# Interface mutations in a minibinder against a bacterial histidine phosphatase family protein

Target sequence: MYRGFARTALRLTILTAALVSGLAAAAGLDGRELVKALRAGGYNIYFRHAQTDWSRGDDIRDESDIPSCDGSRVRQLSDEGRMTAAAIGSAIRELRIPVVRILASPYCRTMETARQMELGEVESTEDLMNLRSASFVGGRDAVIARARKLLASRPPAAGNAIYVAHGNVARHATPVYPGEAEGVVFHPDGRGGFDLVARITPPEWARLADGFAR

Starting minibinder, 93 residues: MLVLRIPRDGPSRAELEAALRDVRVDPRVPLGRHRAVFLAAARALLRAVPPGIVSRIRAIRLYPQRDDLGRPAYQVEATFRDGRVVFIQAESR

Structure prediction before any mutation:
Amino acid sequence: MYRGFARTALRLTILTAALVSGLAAAAGLDGRELVKALRAGGYNIYFRHAQTDWSRGDDIRDESDIPSCDGSRVRQLSDEGRMTAAAIGSAIRELRIPVVRILASPYCRTMETARQMELGEVESTEDLMNLRSASFVGGRDAVIARARKLLASRPPAAGNAIYVAHGNVARHATPVYPGEAEGVVFHPDGRGGFDLVARITPPEWARLADGFAR
Amino acid sequence: MLVLRIPRDGPSRAELEAALRDVRVDPRVPLGRHRAVFLAAARALLRAVPPGIVSRIRAIRLYPQRDDLGRPAYQVEATFRDGRVVFIQAESR
Repeated sequence: MYRGFARTALRLTILTAALVSGLAAAAGLDGRELVKALRAGGYNIYFRHAQTDWSRGDDIRDESDIPSCDGSRVRQLSDEGRMTAAAIGSAIRELRIPVVRILASPYCRTMETARQMELGEVESTEDLMNLRSASFVGGRDAVIARARKLLASRPPAAGNAIYVAHGNVARHATPVYPGEAEGVVFHPDGRGGFDLVARITPPEWARLADGFAR
Repeated sequence: MLVLRIPRDGPSRAELEAALRDVRVDPRVPLGRHRAVFLAAARALLRAVPPGIVSRIRAIRLYPQRDDLGRPAYQVEATFRDGRVVFIQAESR
């Protein structure tokens, strides 16, 4: 058996300027301070869609296929993914974190993740399109730019915005490559950019609620 | 996640590279294929960083992920002693 895709096929791209300029990474928040900040509002919380059934890929031939919930054609949430999304939403409600805007990529799995959270009305946006489908909506660079603009925008007053989208969007628009169902908290900097505040894995939401919901 | 913690006094670049061969990982993290990826990523990071900066690195972390095709993908980060973080993306080929 051929050994080790990890040992022989791995390539790393290291940007020398990124190593030096990455010294300005945001100061993070955790625990009680994170919950207090989110309760006050003003944050953009980016989720990669919840866990999916990886036995199926995406067979997307035109733009009308993108919102399809047909699991034989487009990869869908698993039962675990639906339960995880619901648990995240429950924790957010228990923590009394205000959510005033929910936008999702047009894919069924991203829309369903947002809906399963039960945090309010979910609106679809092409600004968070999977980069593999970016050609339908202006190309990769345009989607990356629009996603960055969303994350740099102040959410509506007195609350937070939730964005539910893809790993590849976050990977290219932000410093973070999130796992399925991972939440990433950004704060607009008032200068057309944003700061990384926190990464919150699915089990961390439950721990925060257990510790700080009161 | 796999973590290499770097001593406070910081060894030389050569000593760090030697220590990478014996890196201990959190026992809750699968060691097999991710250990080889971690060592390759840590070596790539150490080659890219000027020697005077290497001693300022507190930890190197590997976050295994899946890309949009279900293939292994990774994020590597270096945490500096002053709290700064540098991210490096890596792909399986």

The site on this histidine phosphatase family protein had a hydrophobic N-terminal stretch (Leu10, Leu12, Ile14, Leu19), a loop with accessible backbone (Pro175 to Gly179), and an arginine-rich region (Arg48, Arg75, Arg132, Arg171). The starting binder met the hydrophobic stretch mainly with helix 2 and strand 4, hydrogen-bonded to the loop through Gln65 and Gln75, and offered Asp68 and Glu91 to the arginines.

All structures here were modeled, so every effect on binding is a prediction rather than a measurement. Each mutant was built on and compared with the parent sequence, meaning the best design up to that point.

## Leu45Trp + Pro72Val

Binder Leu45, in helix 2, only grazed target Leu19, and Pro72, in strand 3, had no consistent contact. Computed binding went down, and the mutant could not be placed reliably on the target. Tryptophan may have been too bulky, or losing the proline may have altered the strand.

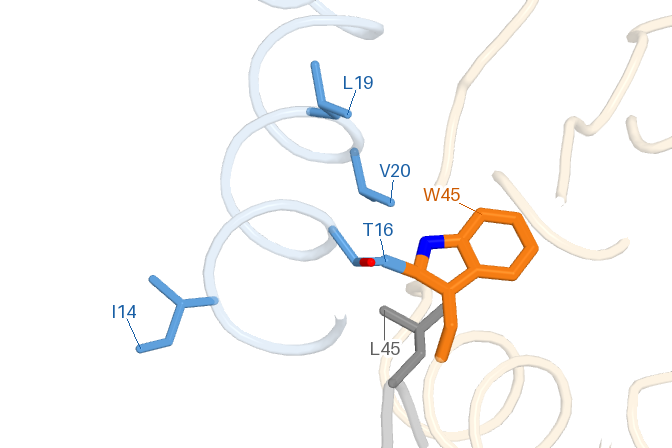
Leu45Trp near target Ile14, Thr16, Leu19 and Val20, with the old side chain gray, the new one orange and target residues blue. Only one of the repeated predictions is pictured each time, with dashes for its possible hydrogen bonds; some don't hold up in repeat predictions, and the text doesn't count them.

## Asp68Ser + Ser92Ile

The binder's loop residue Asp68 formed a salt bridge with target Arg48 and hydrogen bonds with Asn168 and Arg75, while Ser92 brushed Ala9. This pair lowered computed binding and left no dependable pose. Removing a negative charge from among arginines was the likelier cause, although neither mutation was tested alone.

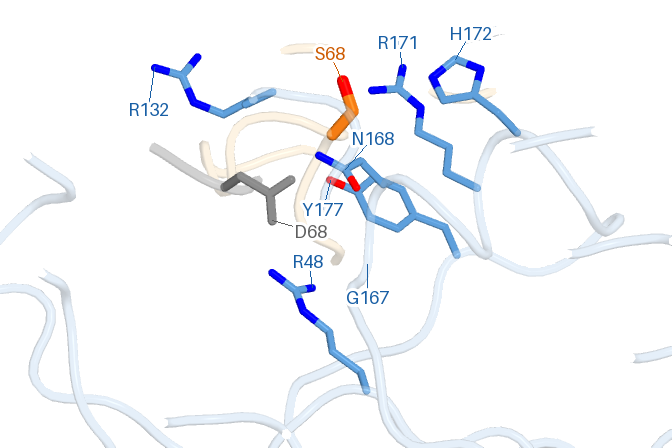
Asp68Ser overlaid on the parent's pose, near target Arg48, Arg132 and Asn168.

## Ala73Glu + Ile88Met

Ala73, in binder strand 3, rested against target Tyr177, and Ile88, in strand 4, against Ile14. Computed binding fell, with no clear docking arrangement. A charged side chain may have fitted poorly beside the tyrosine ring, but the longer methionine could also have been responsible.

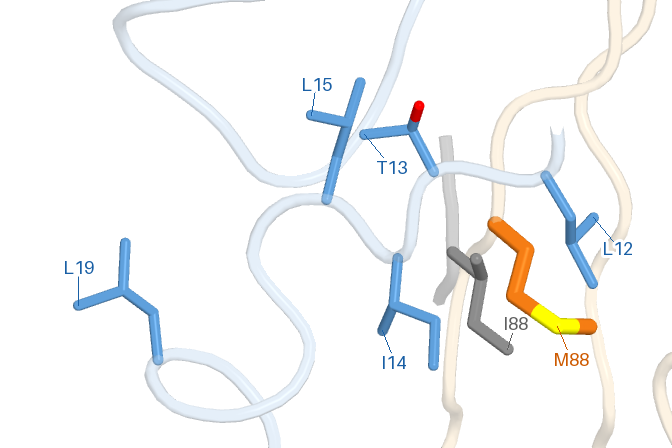
Ile88Met with target Leu12, Ile14, Leu15 and Leu19.

## Gln75Met

From strand 3, binder Gln75 hydrogen-bonded to target Arg199 and the backbone of Pro175 and Tyr177, while lying against Val176 and Tyr177. With methionine there, computed binding dropped and the placement became uncertain. Methionine is similar in size but lacks the amide, suggesting that the hydrogen bonds mattered.

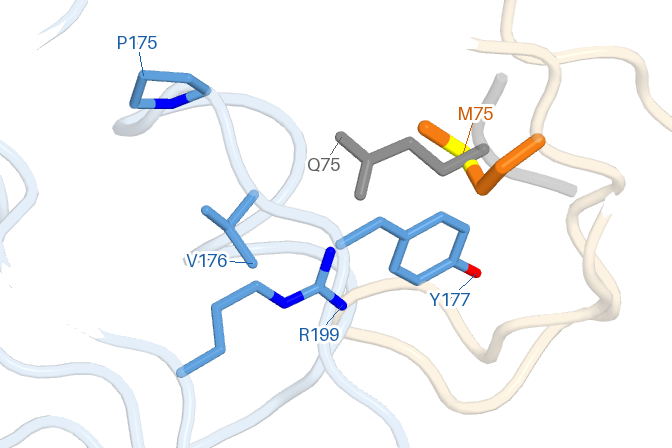
Gln75Met superimposed on the parent's pose, beside target Pro175, Val176, Tyr177 and Arg199.

## Glu91Tyr + Ser92Lys

Near the binder's C-terminus, Glu91 made a salt bridge with target Arg171, and Ser92 lay at the edge of Ala9. Computed binding declined, so the starting design remained the parent sequence. No trustworthy complex emerged. Removing an acid and adding a base probably suited the nearby arginine poorly.

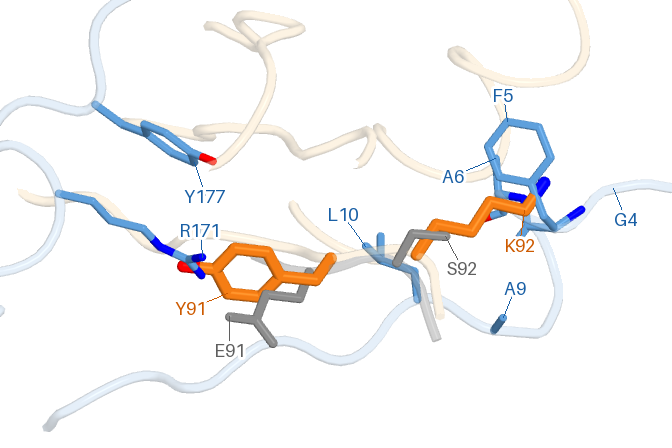
Glu91Tyr + Ser92Lys laid onto the parent's pose, with target Ala9, Arg171 and Tyr177.

## Ala41Leu + Val86Ala

Binder Ala41, in helix 2, scarcely reached target Leu10 and Leu12, whereas Val86, in strand 4, sat against Leu19 and Gly22. Computed binding went up, and this mutant became the parent sequence.

The binder shifted, leaving Leu41 only lightly touching target Phe5 and Ala86 grazing Leu15. Elsewhere, binder Ala36 and Arg43 gained contacts with target Tyr2 and Val37 met Phe5, while Gln89 lost its hydrogen bond to the Arg171 backbone. The benefit may have come from this reseating, since the new side chains' own contacts explained little.

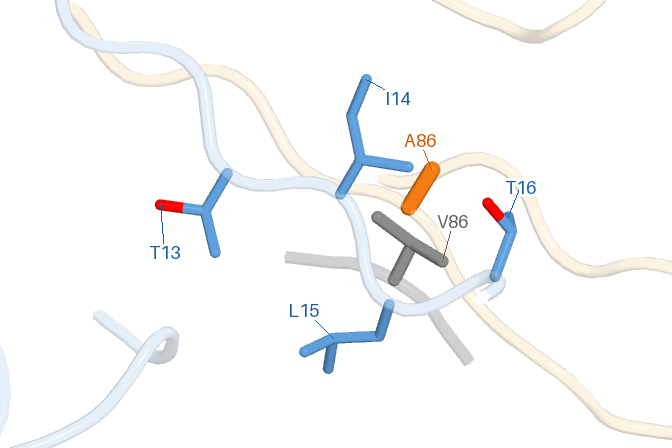
Val86Ala near target Thr13 to Thr16, with the parent binder laid onto the mutant's pose.

## Ile88Phe

In the shifted parent, binder Ile88 made only glancing contact with target Leu12 and Thr13. Phenylalanine sent computed binding down.

The ring did nestle against target Leu12, Ile14 and Leu19, and binder Leu41 reached Leu10. However, the pose moved, costing the Tyr2 contacts and the backbone hydrogen bond between binder Asp68 and target Arg75. Extra local packing apparently did not repay the disturbance elsewhere.

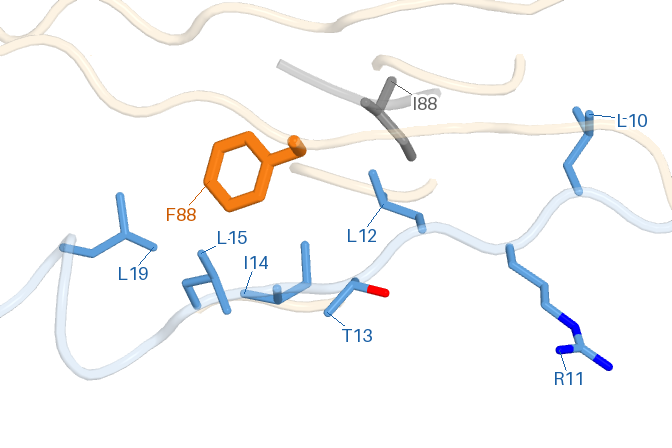
Ile88Phe among target Leu10, Leu12, Ile14 and Leu19.

## Phe87Tyr + Ile88Val

Phe87, in binder strand 4, lay against target Pro175, Val176 and Leu196, and its neighbor Ile88 skimmed Leu12 and Thr13. Computed binding rose, and both mutations were carried forward.

Tyr87 kept the ring's contacts and added packing and a hydrogen bond with target Arg199. Val88 just reached Leu15, and binder Ala36 and Arg43 let go of Tyr2. The new hydroxyl offered a plausible explanation, though the smaller valine may have contributed.

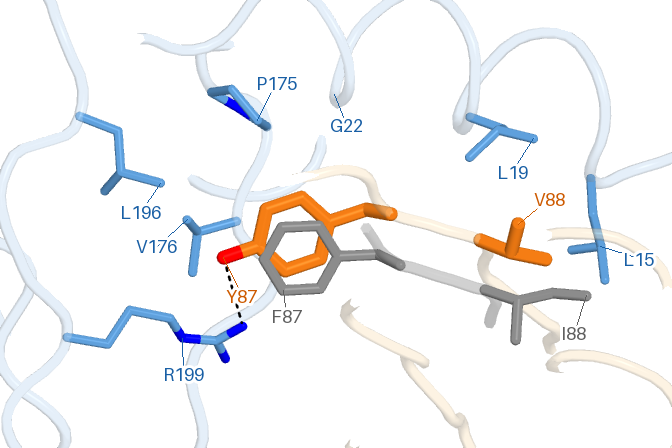
Phe87Tyr + Ile88Val with target Leu15, Pro175, Val176, Leu196 and Arg199.

## Gln89Thr

By now binder Gln89, in strand 4, had only marginal contact with target Leu15, Arg171 and Tyr177. Threonine raised computed binding and joined the parent sequence.

Thr89 settled against target Arg171, while binder Arg84 gained contact with Ser21 and Glu91 with Tyr177. Short, beta-branched residues favor strands, so threonine may have steadied this segment and let it sit closer.

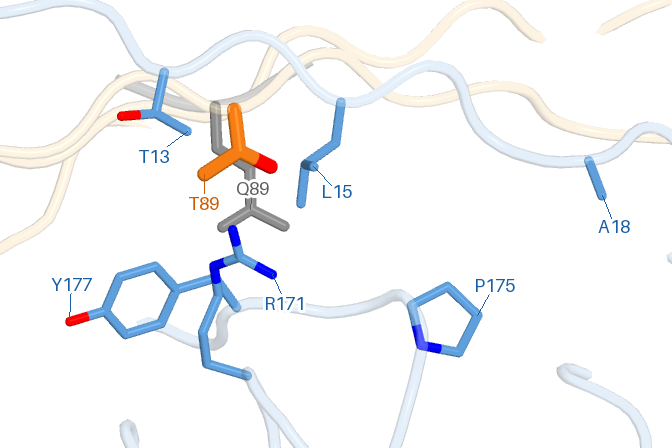
Gln89Thr with target Leu15, Arg171, Pro175 and Tyr177.

## Asp68Glu + Tyr87Arg

In this parent, binder Asp68 formed salt bridges with target Arg75, Arg109 and Arg132 and a hydrogen bond with Asn130, despite lying near Asp58. Binder Tyr87 contacted Pro175, Val176, Leu196 and Arg199.

Computed binding fell sharply, and the model found no convincing pose. Glutamate kept the charge but may have been too long, while arginine replaced an aromatic ring with a positive charge near target Arg199. Either could have done the damage.

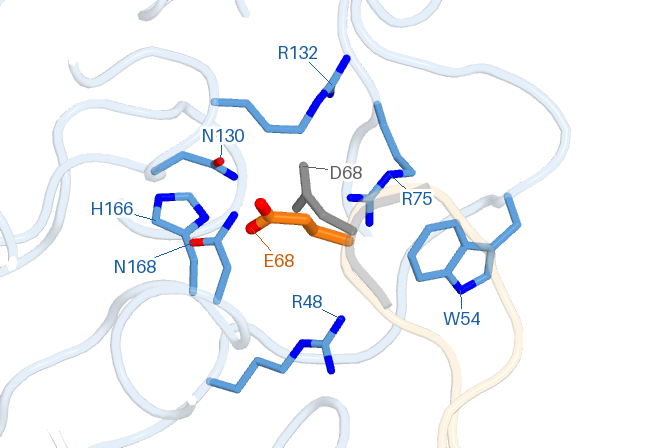
Asp68Glu overlaid on the parent's pose, among target Arg48, Arg75, Asn130 and Arg132.

## Asp68Asn + Tyr74Phe

Binder Asp68 sat in the target's arginine cluster, and Tyr74, in strand 3, leaned on Leu10. The result was a large drop in computed binding.

Asn68 kept only a faint contact with target Arg132, and Phe74 had no stable partner. Binder Arg61 also lost its salt bridge to Glu204, and Gln65 its hydrogen bond to the Tyr177 backbone. Asparagine is nearly aspartate's shape, which pointed to the missing charge, although Tyr74Phe may have shared the blame.

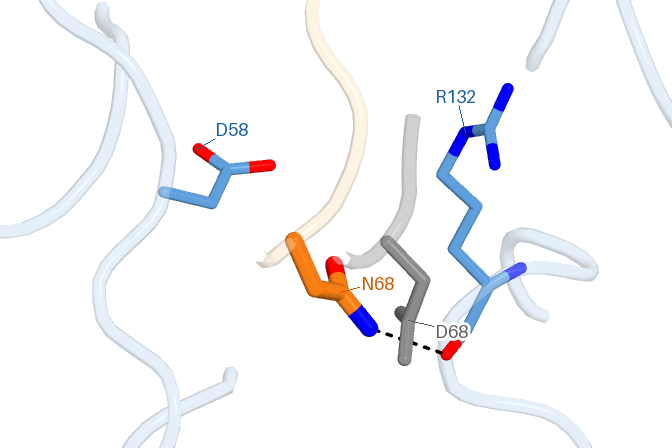
Asp68Asn near target Asp58 and Arg132, with the parent binder laid onto the mutant's pose.

## Leu41Phe + Val88Glu

At this stage binder Leu41 rested on target Leu12, and Val88 on Ile14. Computed binding went down steeply.

In a shifted pose, Phe41 met target Thr8, and Glu88 touched Leu15 and formed a salt bridge with Arg11. The binder lost contacts from Ile53 to Leu19, Arg61 to Glu204 and Arg84 to Ser21, and its Arg28 approached the like-charged target Arg207. Added bulk and charge along the hydrophobic stretch probably displaced more than the new contacts recovered.

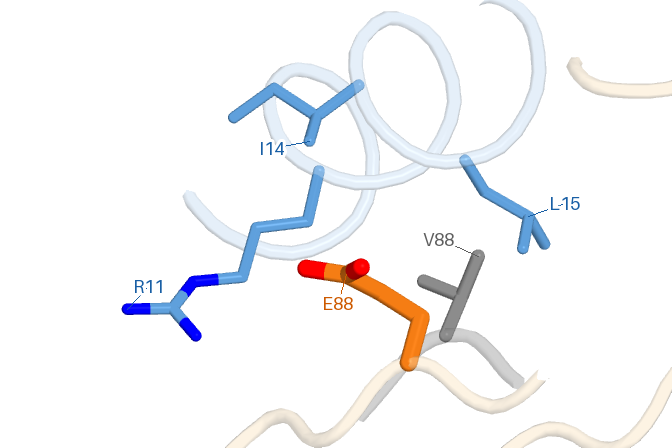
Val88Glu beside target Arg11, Ile14 and Leu15.

## Gln75Phe

Binder Gln75 still hydrogen-bonded to target Arg199 and the Pro175 and Tyr177 backbone. This single mutation cut computed binding heavily and left the complex poorly defined. Like methionine, phenylalanine could not replace the amide's hydrogen bonds, and its ring may also have crowded the loop.

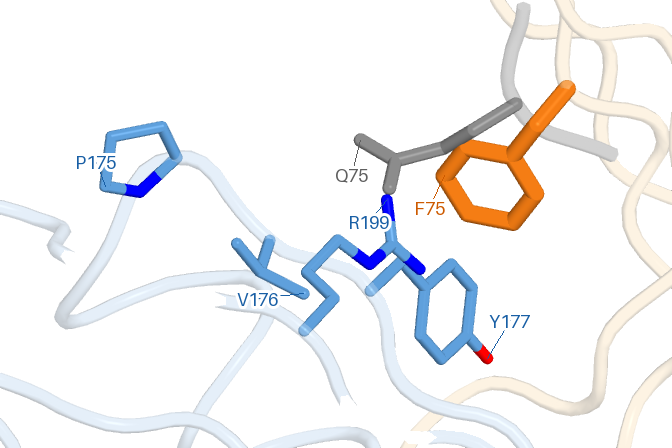
Gln75Phe superimposed on the parent's pose, with target Pro175, Val176, Tyr177 and Arg199.

## Asp68Trp + Ala86Tyr

Binder Asp68 paired with target Arg75, Arg109 and Arg132, while Ala86 hardly touched Leu19. Computed binding ended far below the parent's, without a reliable placement. Tryptophan likely sacrificed the salt bridges, and either large ring could have obstructed docking.

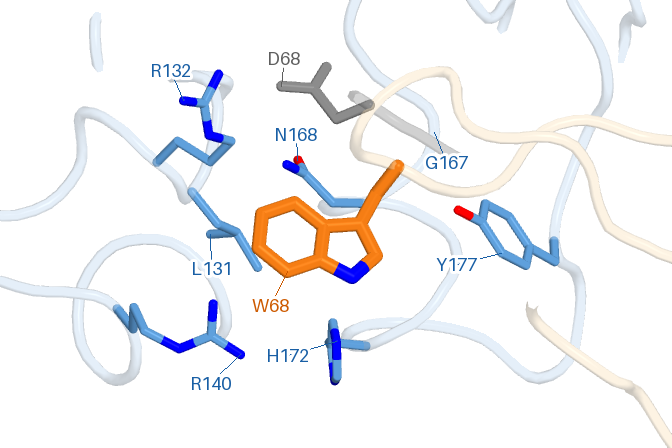
Asp68Trp laid onto the parent's pose, near target Arg132, Asn168 and His172.

## Arg33Glu + Tyr87Phe

Arg33, in binder helix 2, lay against target Phe5, and Tyr87 combined ring packing with its hydrogen bond to Arg199. Computed binding decreased, and the parent sequence was kept.

Glu33 made no lasting contact. Phe87 touched target Val20, Pro175 and Leu196 but no longer Arg199, and binder Arg84 lost Ser21. This fitted a role for the tyrosine hydroxyl, without separating it from the charge reversal at position 33.

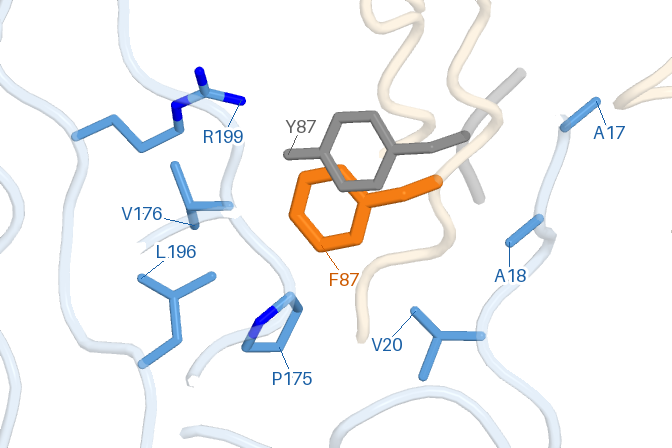
Tyr87Phe with target Val20, Pro175, Leu196 and Arg199.

## The best design and what the predictions favored

The best design carried Ala41Leu + Val86Ala + Phe87Tyr + Ile88Val + Gln89Thr. Its computed binding was far above that of the start, and its interface was modeled with confidence.

Final sequence: MLVLRIPRDGPSRAELEAALRDVRVDPRVPLGRHRAVFLALARALLRAVPPGIVSRIRAIRLYPQRDDLGRPAYQVEATFRDGRVAYVTAESR

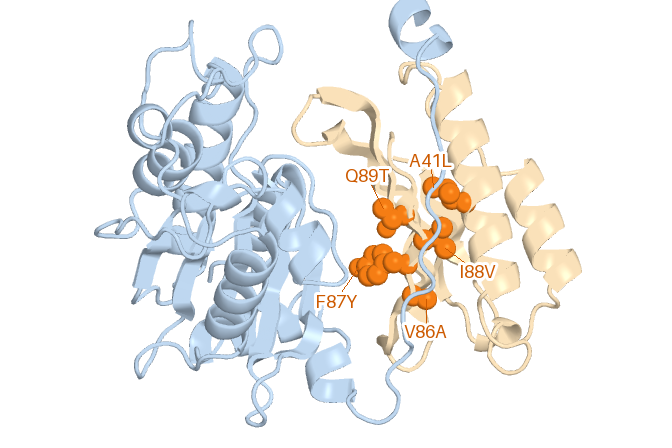
The whole final complex, with the target pale blue, the binder pale orange and side chains that differ from the start as orange spheres.

The predictions favored precise polar anchors. The clearest was binder Gln75, whose amide engaged the backbone of the target's Pro175 to Tyr177 loop; both nonpolar replacements lowered computed binding on their own. Binder position 68 appeared to need a short acid among the target's arginines, although every substitution there came with a second mutation. Binder Glu91 likewise seemed worth keeping opposite target Arg171.

Along binder strand 4, the models preferred threonine over glutamine at 89 and, on evidence from paired mutations, tyrosine at 87 to cover target Pro175 and Leu196 while hydrogen-bonding to Arg199. Facing the target's hydrophobic stretch, they favored modest aliphatic side chains: binder Leu41, Ala86 and Val88.

The predictions argued against aromatic bulk at 88 and, less directly, against large rings at 41, 45 and 86 or acids at 73 and 88. They also disfavored gaining a local contact at the expense of established interactions elsewhere in the interface.